Reading a binding surface: an antibody against a sulfur carrier protein

The patch of target that this antibody covers is a mixed one. Part of it is greasy, with L6, F8 and I75 offering oily side chains. Beside that lie acidic residues (E57, E58, E68, D70) and basic ones (K2, K4, K67), along with exposed backbone at places such as N56, G69 and T71. A binder here has to satisfy grease, charge and backbone at once.

The target is the molybdopterin synthase sulfur carrier subunit from Aquificota, a small protein that carries sulfur for building the molybdenum cofactor. The sequence used may be one domain of it.

Target sequence: MKVKVLYFSSLKDRIKKSQEVIDIKEKTTVGEFIKILKERYPELEKNFDNVMIAVNEEYASSDQVLKEGDTVAIIPPVSGG

The binder is an antibody Fv, a heavy chain (H:) paired with a light chain (L:). Binder residues always carry one of those prefixes; residues without a prefix belong to the target. Numbers simply count along each chain as shown, so they differ from standard antibody numbering.

Starting design: VH: QVQLQESGPGLVKPSETLSLTCTVSGGSISGHPWTWIRQPPGKGLEWIGYIGIFEYTEYNPSLKSRVTISVDTSKSQFSLKLSSVTAADTAVYYCATSGTDKGSGSTYIGVWGHGTTVTVSS VL: DIQMTQSPSSVSASVGDRVTITCRASQGISDHLAWYQQKPGKAPKLLIYAADTLQSGVPSRFSGSGSGTDFTLTISSLQPEDFATYYCQQSAFGTFTFGQGTKVEIK

Structure prediction before any mutation:
Amino acid sequence: MKVKVLYFSSLKDRIKKSQEVIDIKEKTTVGEFIKILKERYPELEKNFDNVMIAVNEEYASSDQVLKEGDTVAIIPPVSGG
Amino acid sequence: QVQLQESGPGLVKPSETLSLTCTVSGGSISGHPWTWIRQPPGKGLEWIGYIGIFEYTEYNPSLKSRVTISVDTSKSQFSLKLSSVTAADTAVYYCATSGTDKGSGSTYIGVWGHGTTVTVSS
Amino acid sequence: DIQMTQSPSSVSASVGDRVTITCRASQGISDHLAWYQQKPGKAPKLLIYAADTLQSGVPSRFSGSGSGTDFTLTISSLQPEDFATYYCQQSAFGTFTFGQGTKVEIK
């Protein structure tokens, strides 16, 4: 299934994309999706440890199951840390 | 109850910029996606775009090069600017709120303004 | 772009008839689909969200079904106040797209 991911701030700058569509397994949770992003961008593993996640403009827990066509926003903390 | 009211000029000359404001009352403007939709006379609904809770904007690809949506939280307003208008931009313009159902995660348009007619004519 | 193809464009029906309207998405959108009713001179009104969930205050004669690409709105027994134009709308991948509408009119 496909989901769209949005990158902001330092993540956007380091990944050099504001968004992308990623193909993932059915019933993937938000938490599992973050692990997929860490594998995709291993140089940014620490950056993904302390993010807030929104799914379709609503803050989401790591347990939320993703669906085809969801938009996942990855919101890093204030940079500089 | 959240209420929405569109305002702006009803007549715009070709090649100029259409500028509309949506005033929000009975609730907070922050923390919600805000959406513009239009409907040409005798035709269907067309989504223009929205501004999300992180001020991320999404626009209809057919309009993207001419559209700007912005929010002014201090005035409880969000706005639409559509540049280089032609007669094809004549329509009723609606502002609206989008919501997301927490159970399903699906997005919908829950509260609509009354609509304001904009005519593009010399 | 996700395109929504709604059919039929219009239907002529009598009070008490079952009316069925369909929407097809150009790609899979899961249950990211809503249905709206619009009467002349008025803003649209939400009927159904998440493909099959009835909005509060909407009569139970309205129902929605489908997932993926094919979706249906059904009015089980048409009432005089149901003569209106109906729109589907997708919300997958951060964009909204309306179908072209279906006008339900008196026979």

The structures and the binding effects below all come from computer models, and no experiment has tested them. In each round, one mutation is made on the current lead, the best design so far. Try to guess each answer before reading on.

Hey, H: F to L at position 54: good idea or bad idea for binding? H:F54 sits in the second heavy-chain binding loop, CDR-H2, with its ring against the target's F8 and I75.
Prediction: neither, really. Binding is expected to hold steady, and the current lead stays as it was. H:L54 still touches F8 and I75, although L:A92 loses its contact with G69. One oily side chain replaces another, which probably explains the small effect.

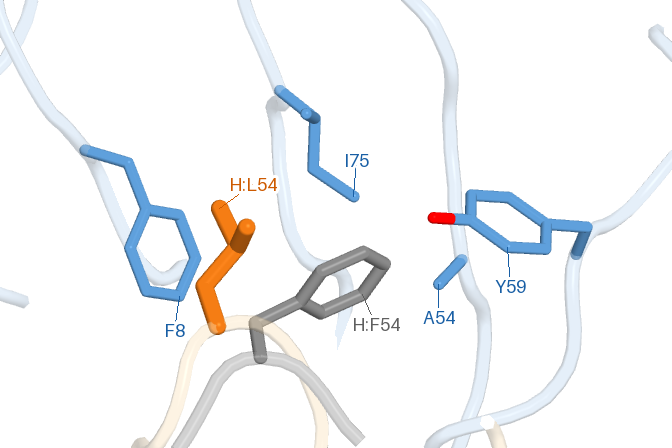
H: F to L at position 54, with the old side chain in gray, the new one in orange and the target's F8, A54, Y59 and I75 in blue. Only one of the repeated predictions is pictured each time, with dashes for its possible hydrogen bonds; only those that persist from model to model count as bonds in the text.

How would binding to the target shift if the binder took on H: Y to K at position 56? H:Y56, also in CDR-H2, lies against L6 and F8 and hydrogen-bonds to Q19.
Prediction: it would weaken greatly, so the mutation is dropped. The model finds no reliable placement for the new side chain. Lysine brings a charge and no ring to a spot beside two oily residues, a likely reason for the loss.

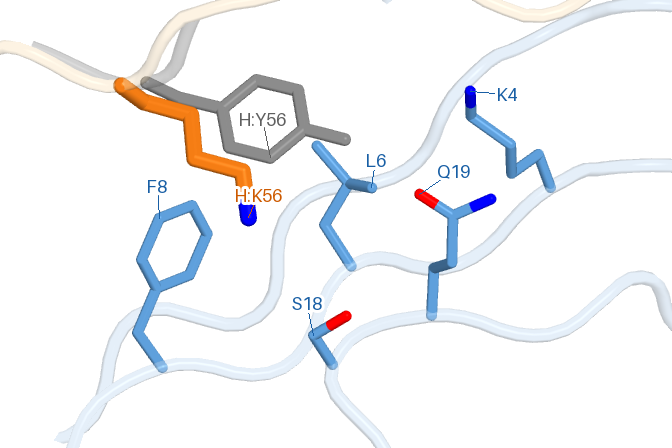
H: Y to K at position 56, laid onto the earlier design's pose, near the target's K4, L6, F8, S18 and Q19.

Weaker or stronger: the binder with L: S to V at position 30? L:S30 is in the first light-chain loop, CDR-L1, where it rests against the target's E68.
Prediction: weaker, by a wide margin. The current lead is unchanged. No trustworthy position emerges for L:V30. Valine is oily and cannot hydrogen-bond through its side chain, so it is probably a poor neighbor for a charged glutamate.

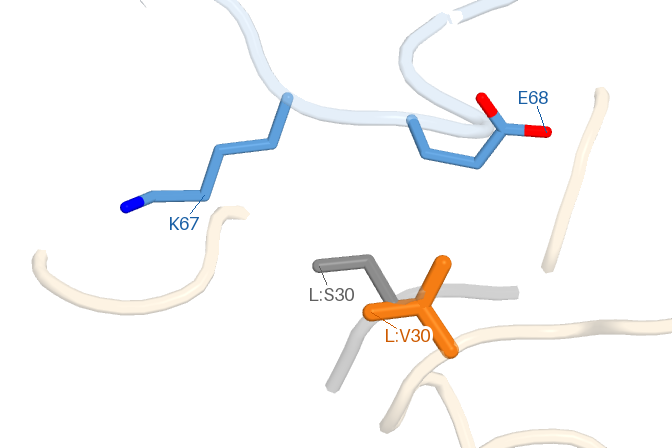
L: S to V at position 30, with the target's K67 and E68.

Back to position 54: is H: F to I a good idea or a bad one? As before, H:F54 starts out against F8 and I75.
Prediction: good idea; affinity is expected to rise. This design becomes the current lead. H:I54 touches the same two residues, while H:Y56 loses its hydrogen bond to Q19 and H:K102 its salt bridge with E58. Isoleucine's oily character suits the site, but so does leucine's, and the contacts don't explain why only isoleucine gains.

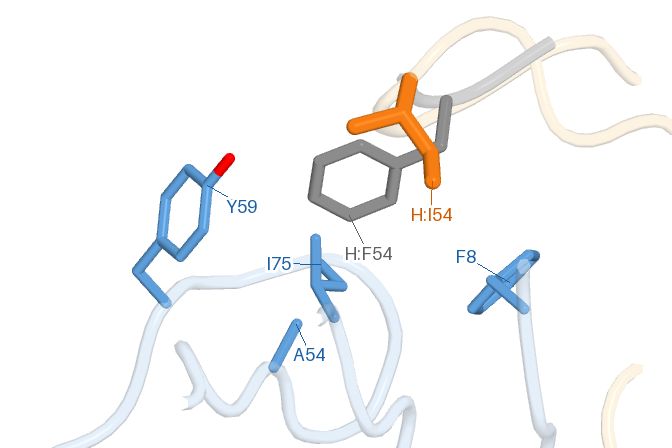
H: F to I at position 54, with the target's F8, A54, Y59 and I75.

How would binding shift with H: K to R at position 102? This residue is in the third heavy-chain loop, CDR-H3. In the current lead, H:K102 makes only slight contact with the target's E58.
Prediction: it would probably not shift, and the lead stays put. H:R102 does form a salt bridge with E58. Both side chains are positively charged, so either can answer the glutamate, which may be why the modelled gain in contact brings no clear gain in binding.

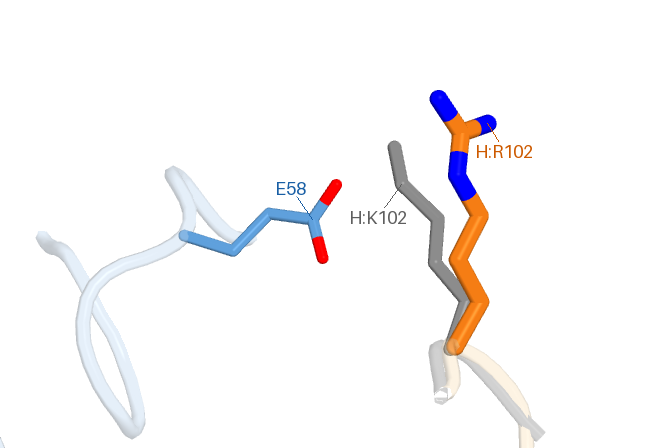
H: K to R at position 102, with the target's E58.

Weaker or stronger: the binder with H: Y to R at position 56? In the current lead, H:Y56 lies against L6 and F8.
Prediction: weaker, plainly, though the expected loss is smaller than with lysine here. The mutation is not kept. H:R56 still touches L6 and F8 and adds a salt bridge with E57, while H:T107 comes to rest on N56. The likely reading is that placing a charge beside oily residues costs more than the new salt bridge returns.

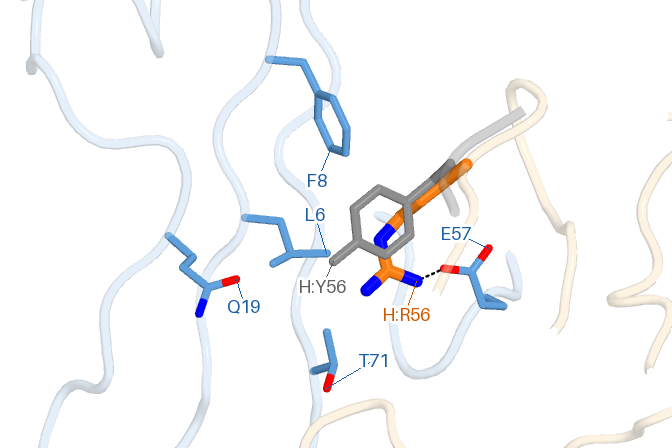
H: Y to R at position 56, with the target's L6, F8, Q19, E57 and T71.

Would L: G to V at position 94 be a good idea or a bad idea? L:G94 lies in the third light-chain loop, CDR-L3, and its backbone hydrogen-bonds to the target's T71.
Prediction: bad idea; binding is expected to drop sharply. The current lead stands. The model has no dependable placement for L:V94. Glycine has no side chain, so valine's added bulk may be hard to fit where the backbone sits close to the target.

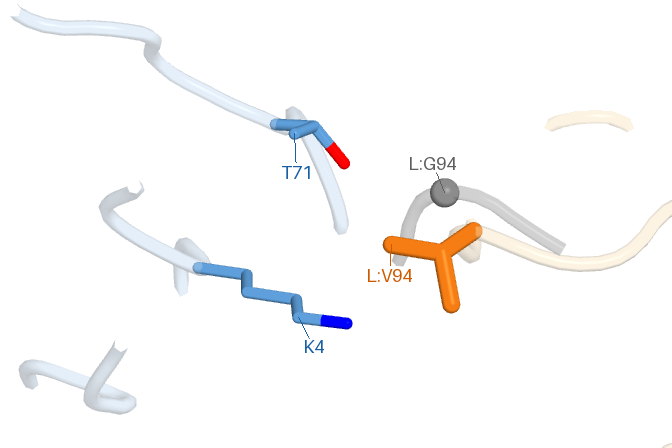
L: G to V at position 94, with the target's K4 and T71.

What would happen to binding if the binder took on L: D to Q at position 31? L:D31, in CDR-L1, holds a salt bridge with the target's K67.
Prediction: it would likely weaken a great deal, and the lead is kept as it is. L:Q31 has no lasting contact with the target. H:S104 also loses its backbone hydrogen bond to K67, though H:T107 gains contact with N56. Glutamine is polar but uncharged, so it cannot replace the salt bridge, a probable cause of the drop.

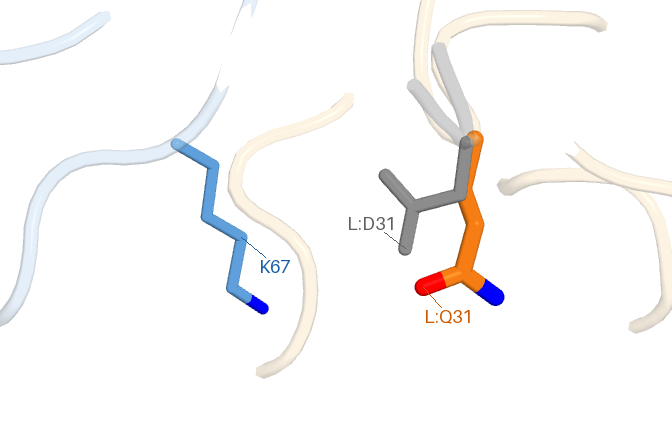
L: D to Q at position 31, with the target's K67.

Weaker or stronger: the binder with L: F to S at position 93? L:F93, in CDR-L3, is a busy residue. It lies against K2, V3, K4 and G69, and its backbone hydrogen-bonds to K4 and to the backbone of G69.
Prediction: weaker, and severely so. The mutation is set aside. No credible pose appears for L:S93. Serine is small and polar, so the broad contact made by the ring is probably what goes missing.

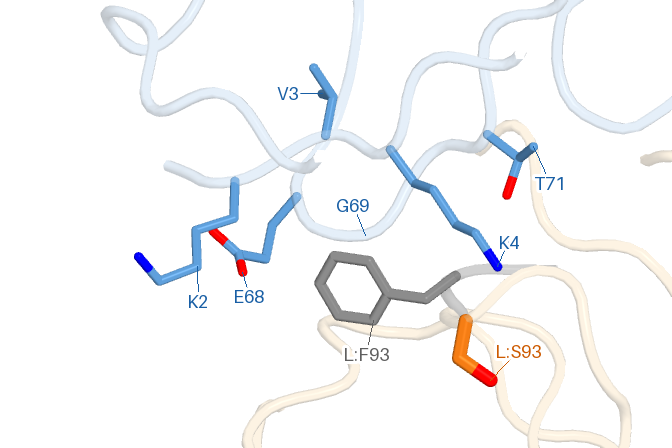
L: F to S at position 93, with the target's K2, V3, K4, E68, G69 and T71.

Hey, what about L: F to Y at the same position 93: good idea or bad? The starting contacts are those just described.
Prediction: neither. Binding should hold about level, and the current lead does not change. L:Y93 keeps both backbone hydrogen bonds and stays against K2, K4 and G69. It loses touch with V3 but gains a hydrogen bond to E68, and H:K102 regains its salt bridge with E58. Tyrosine keeps the aromatic ring, which likely preserves most of what phenylalanine offers.

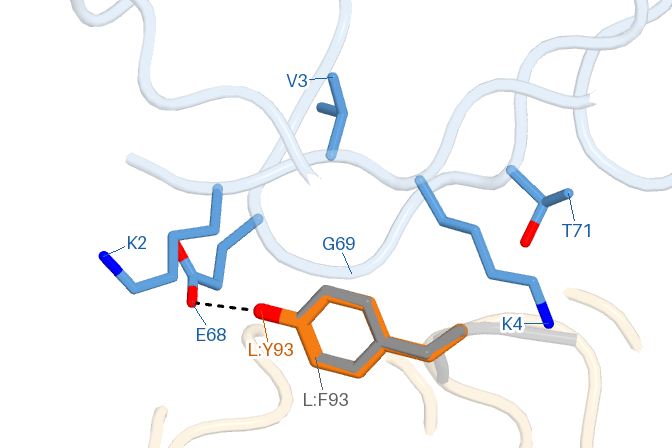
L: F to Y at position 93, with the target's K2, V3, K4, E68, G69 and T71.

How would binding respond to L: D to V at position 31? L:D31 again begins with its salt bridge to K67.
Prediction: it would likely weaken, clearly but less than with glutamine. The lead remains. L:V31 makes no stable contact with the target, and H:S104 again loses its backbone hydrogen bond to K67. The missing negative charge probably matters here too, though the contacts don't show why valine costs less than glutamine.

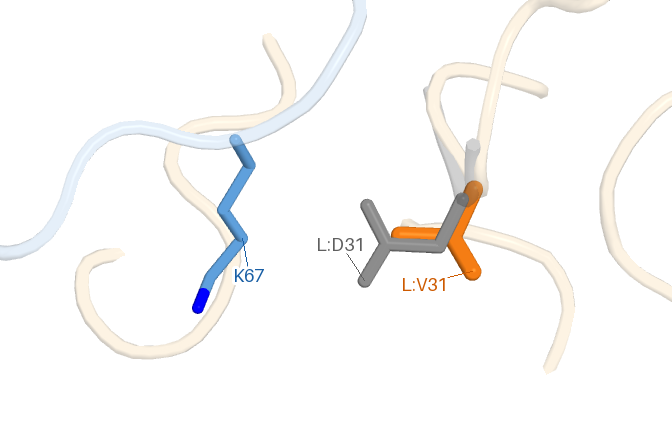
L: D to V at position 31, with the target's K67.

Weaker or stronger: the binder with L: G to R at position 94? L:G94 offers its backbone hydrogen bond to T71.
Prediction: weaker, by a large amount, so the lead is untouched. As with valine, the model cannot settle the new residue. Arginine is far larger than glycine, and its size is the likeliest problem.

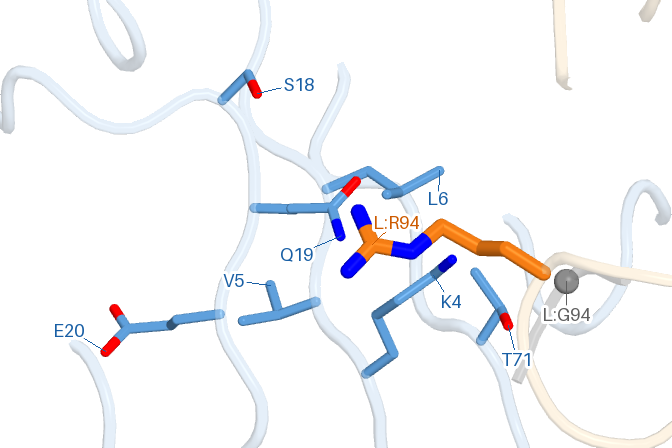
L: G to R at position 94, laid onto the earlier design's pose, near the target's K4, V5, L6, S18, Q19, E20 and T71.

Is L: D to T at position 31 a good idea or a bad one? The residue being replaced pairs its charge with K67.
Prediction: bad idea; a steep loss of binding is expected, and the mutation is discarded. L:T31 gets no reliable placement. Threonine is polar but carries no charge, so it too probably fails to replace the salt bridge.

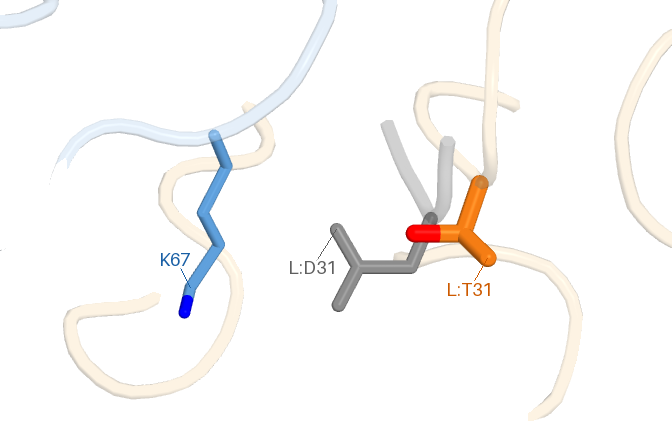
L: D to T at position 31, with the target's K67.

How would binding shift if the binder took on H: S to R at position 98? H:S98 is in CDR-H3 and makes no consistent contact with the target.
Prediction: it would probably strengthen, and this design becomes the current lead. The side chain of H:R98 hydrogen-bonds to the backbone of N56. Nearby, H:Y50 gains a hydrogen bond to E57, and H:T107 settles against N56. Arginine is long and positively charged, so it can likely reach an acidic stretch that serine is too short to use.

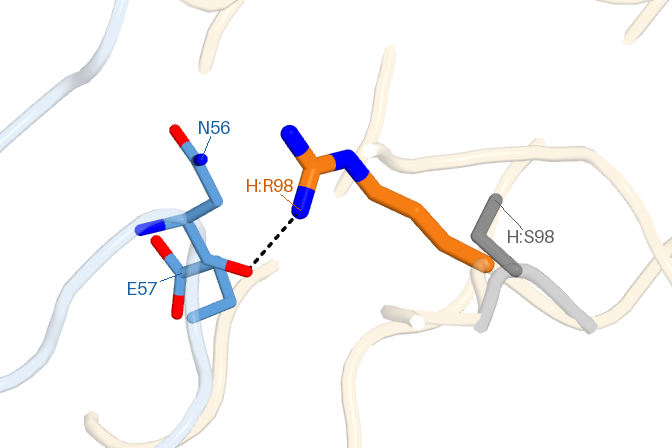
H: S to R at position 98, with the target's N56 and E57.

Weaker or stronger: the binder with H: Y to P at position 50? H:Y50, in CDR-H2, hydrogen-bonds to E57 and lies against it.
Prediction: weaker, and by a lot. The lead holds. H:P50 has no firm contact with the target. H:P33 and H:I53 lose their contacts with E57 and Y59, including a backbone hydrogen bond from H:I53 to E57. New contacts do form: H:G52 to E57 through its backbone, H:E55 to K12 as a salt bridge, and the H:Y56 side chain to the backbone of Y7. They don't appear to compensate. Proline lacks tyrosine's ring and hydroxyl, a likely root of the loss.

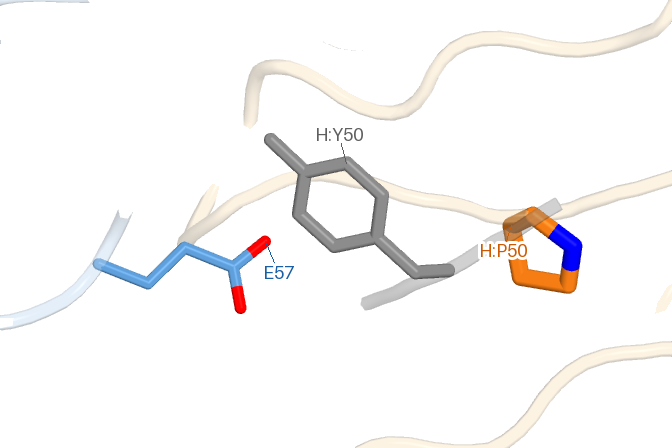
H: Y to P at position 50, with the target's E57.

Good idea or bad idea: L: L to F at position 33? L:L33 belongs to CDR-L1 but has no steady contact with the target.
Prediction: good idea; affinity is expected to rise, and this design becomes the current lead. L:F33 doesn't contact the target either. Its neighbor L:H32, however, now also lies against K67 and D70. The bulkier aromatic side chain may help indirectly through that neighbor, but this is a tentative reading.

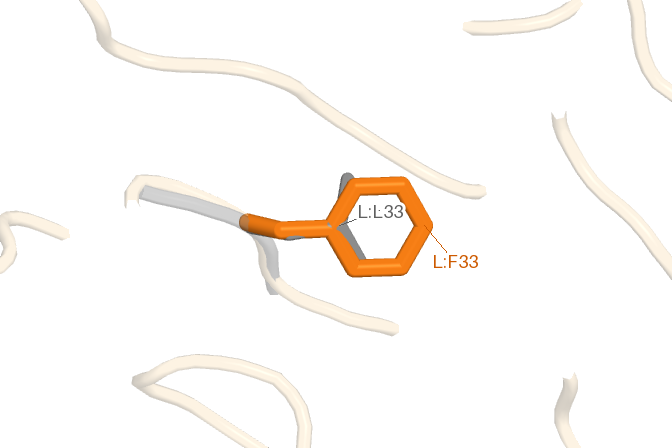
L: L to F at position 33, with no target residue close enough to be drawn.

How would binding shift with L: D to E at position 31? In the current lead, L:D31 rests against K67 and forms a salt bridge with it.
Prediction: it would likely weaken, by a plain margin, so the lead is retained. L:E31 makes no lasting contact with the target. Also lost are the hydrogen bond from H:R98 to N56, the salt bridge between H:K102 and E58, and the backbone hydrogen bond from H:S104 to K67. Glutamate has the same charge but is longer, so length probably matters here as well as charge.

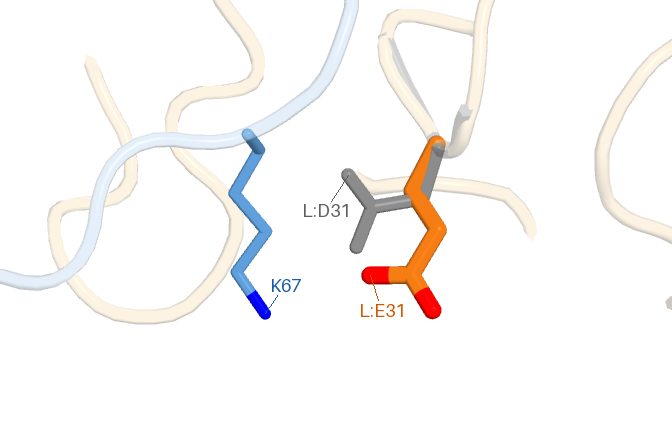
L: D to E at position 31, with the target's K67.

The best design overall is therefore the start plus H: F to I at position 54, H: S to R at position 98 and L: L to F at position 33. It is predicted to bind far better than the start.

Final design: VH: QVQLQESGPGLVKPSETLSLTCTVSGGSISGHPWTWIRQPPGKGLEWIGYIGIIEYTEYNPSLKSRVTISVDTSKSQFSLKLSSVTAADTAVYYCATRGTDKGSGSTYIGVWGHGTTVTVSS VL: DIQMTQSPSSVSASVGDRVTITCRASQGISDHFAWYQQKPGKAPKLLIYAADTLQSGVPSRFSGSGSGTDFTLTISSLQPEDFATYYCQQSAFGTFTFGQGTKVEIK

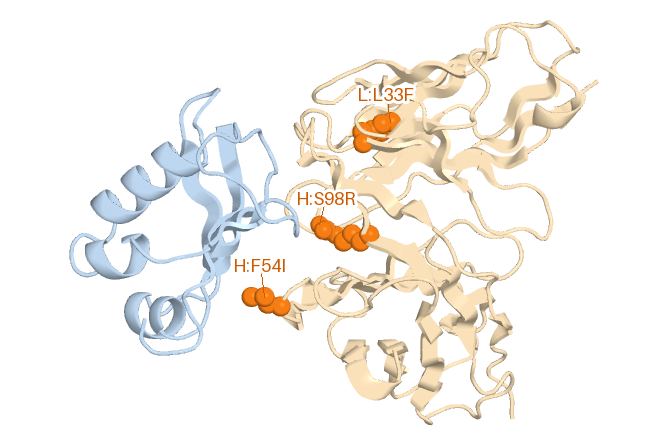
The whole final complex, with the target in pale blue, the binder in pale orange and the side chains that differ from the start as orange spheres.

What does this target want from a binder? Near F8 and I75, the predictions favor an oily side chain at H:54, isoleucine above phenylalanine or leucine. Beside L6 and F8 they favor tyrosine at H:56, and both positively charged replacements lose ground. Against the acidic stretch, they favor tyrosine at H:50, arginine at H:98, and either lysine or arginine at H:102.

On the light chain, L:93 calls for an aromatic ring, phenylalanine or tyrosine, and L:94 for glycine, since both larger side chains fare badly. L:31 wants aspartate facing K67; losing its charge or lengthening it is predicted to hurt. Serine is the safer choice at L:30, though only valine was tried against it. Phenylalanine at L:33 helps without touching the target, a reminder that supporting positions can count.

Above all, avoid putting charge beside the oily patch, bulk at L:94, or a small polar residue in place of the ring at L:93. Other modelled contacts, such as the salt bridge between H:E58 and K4, were never varied, so their importance remains open.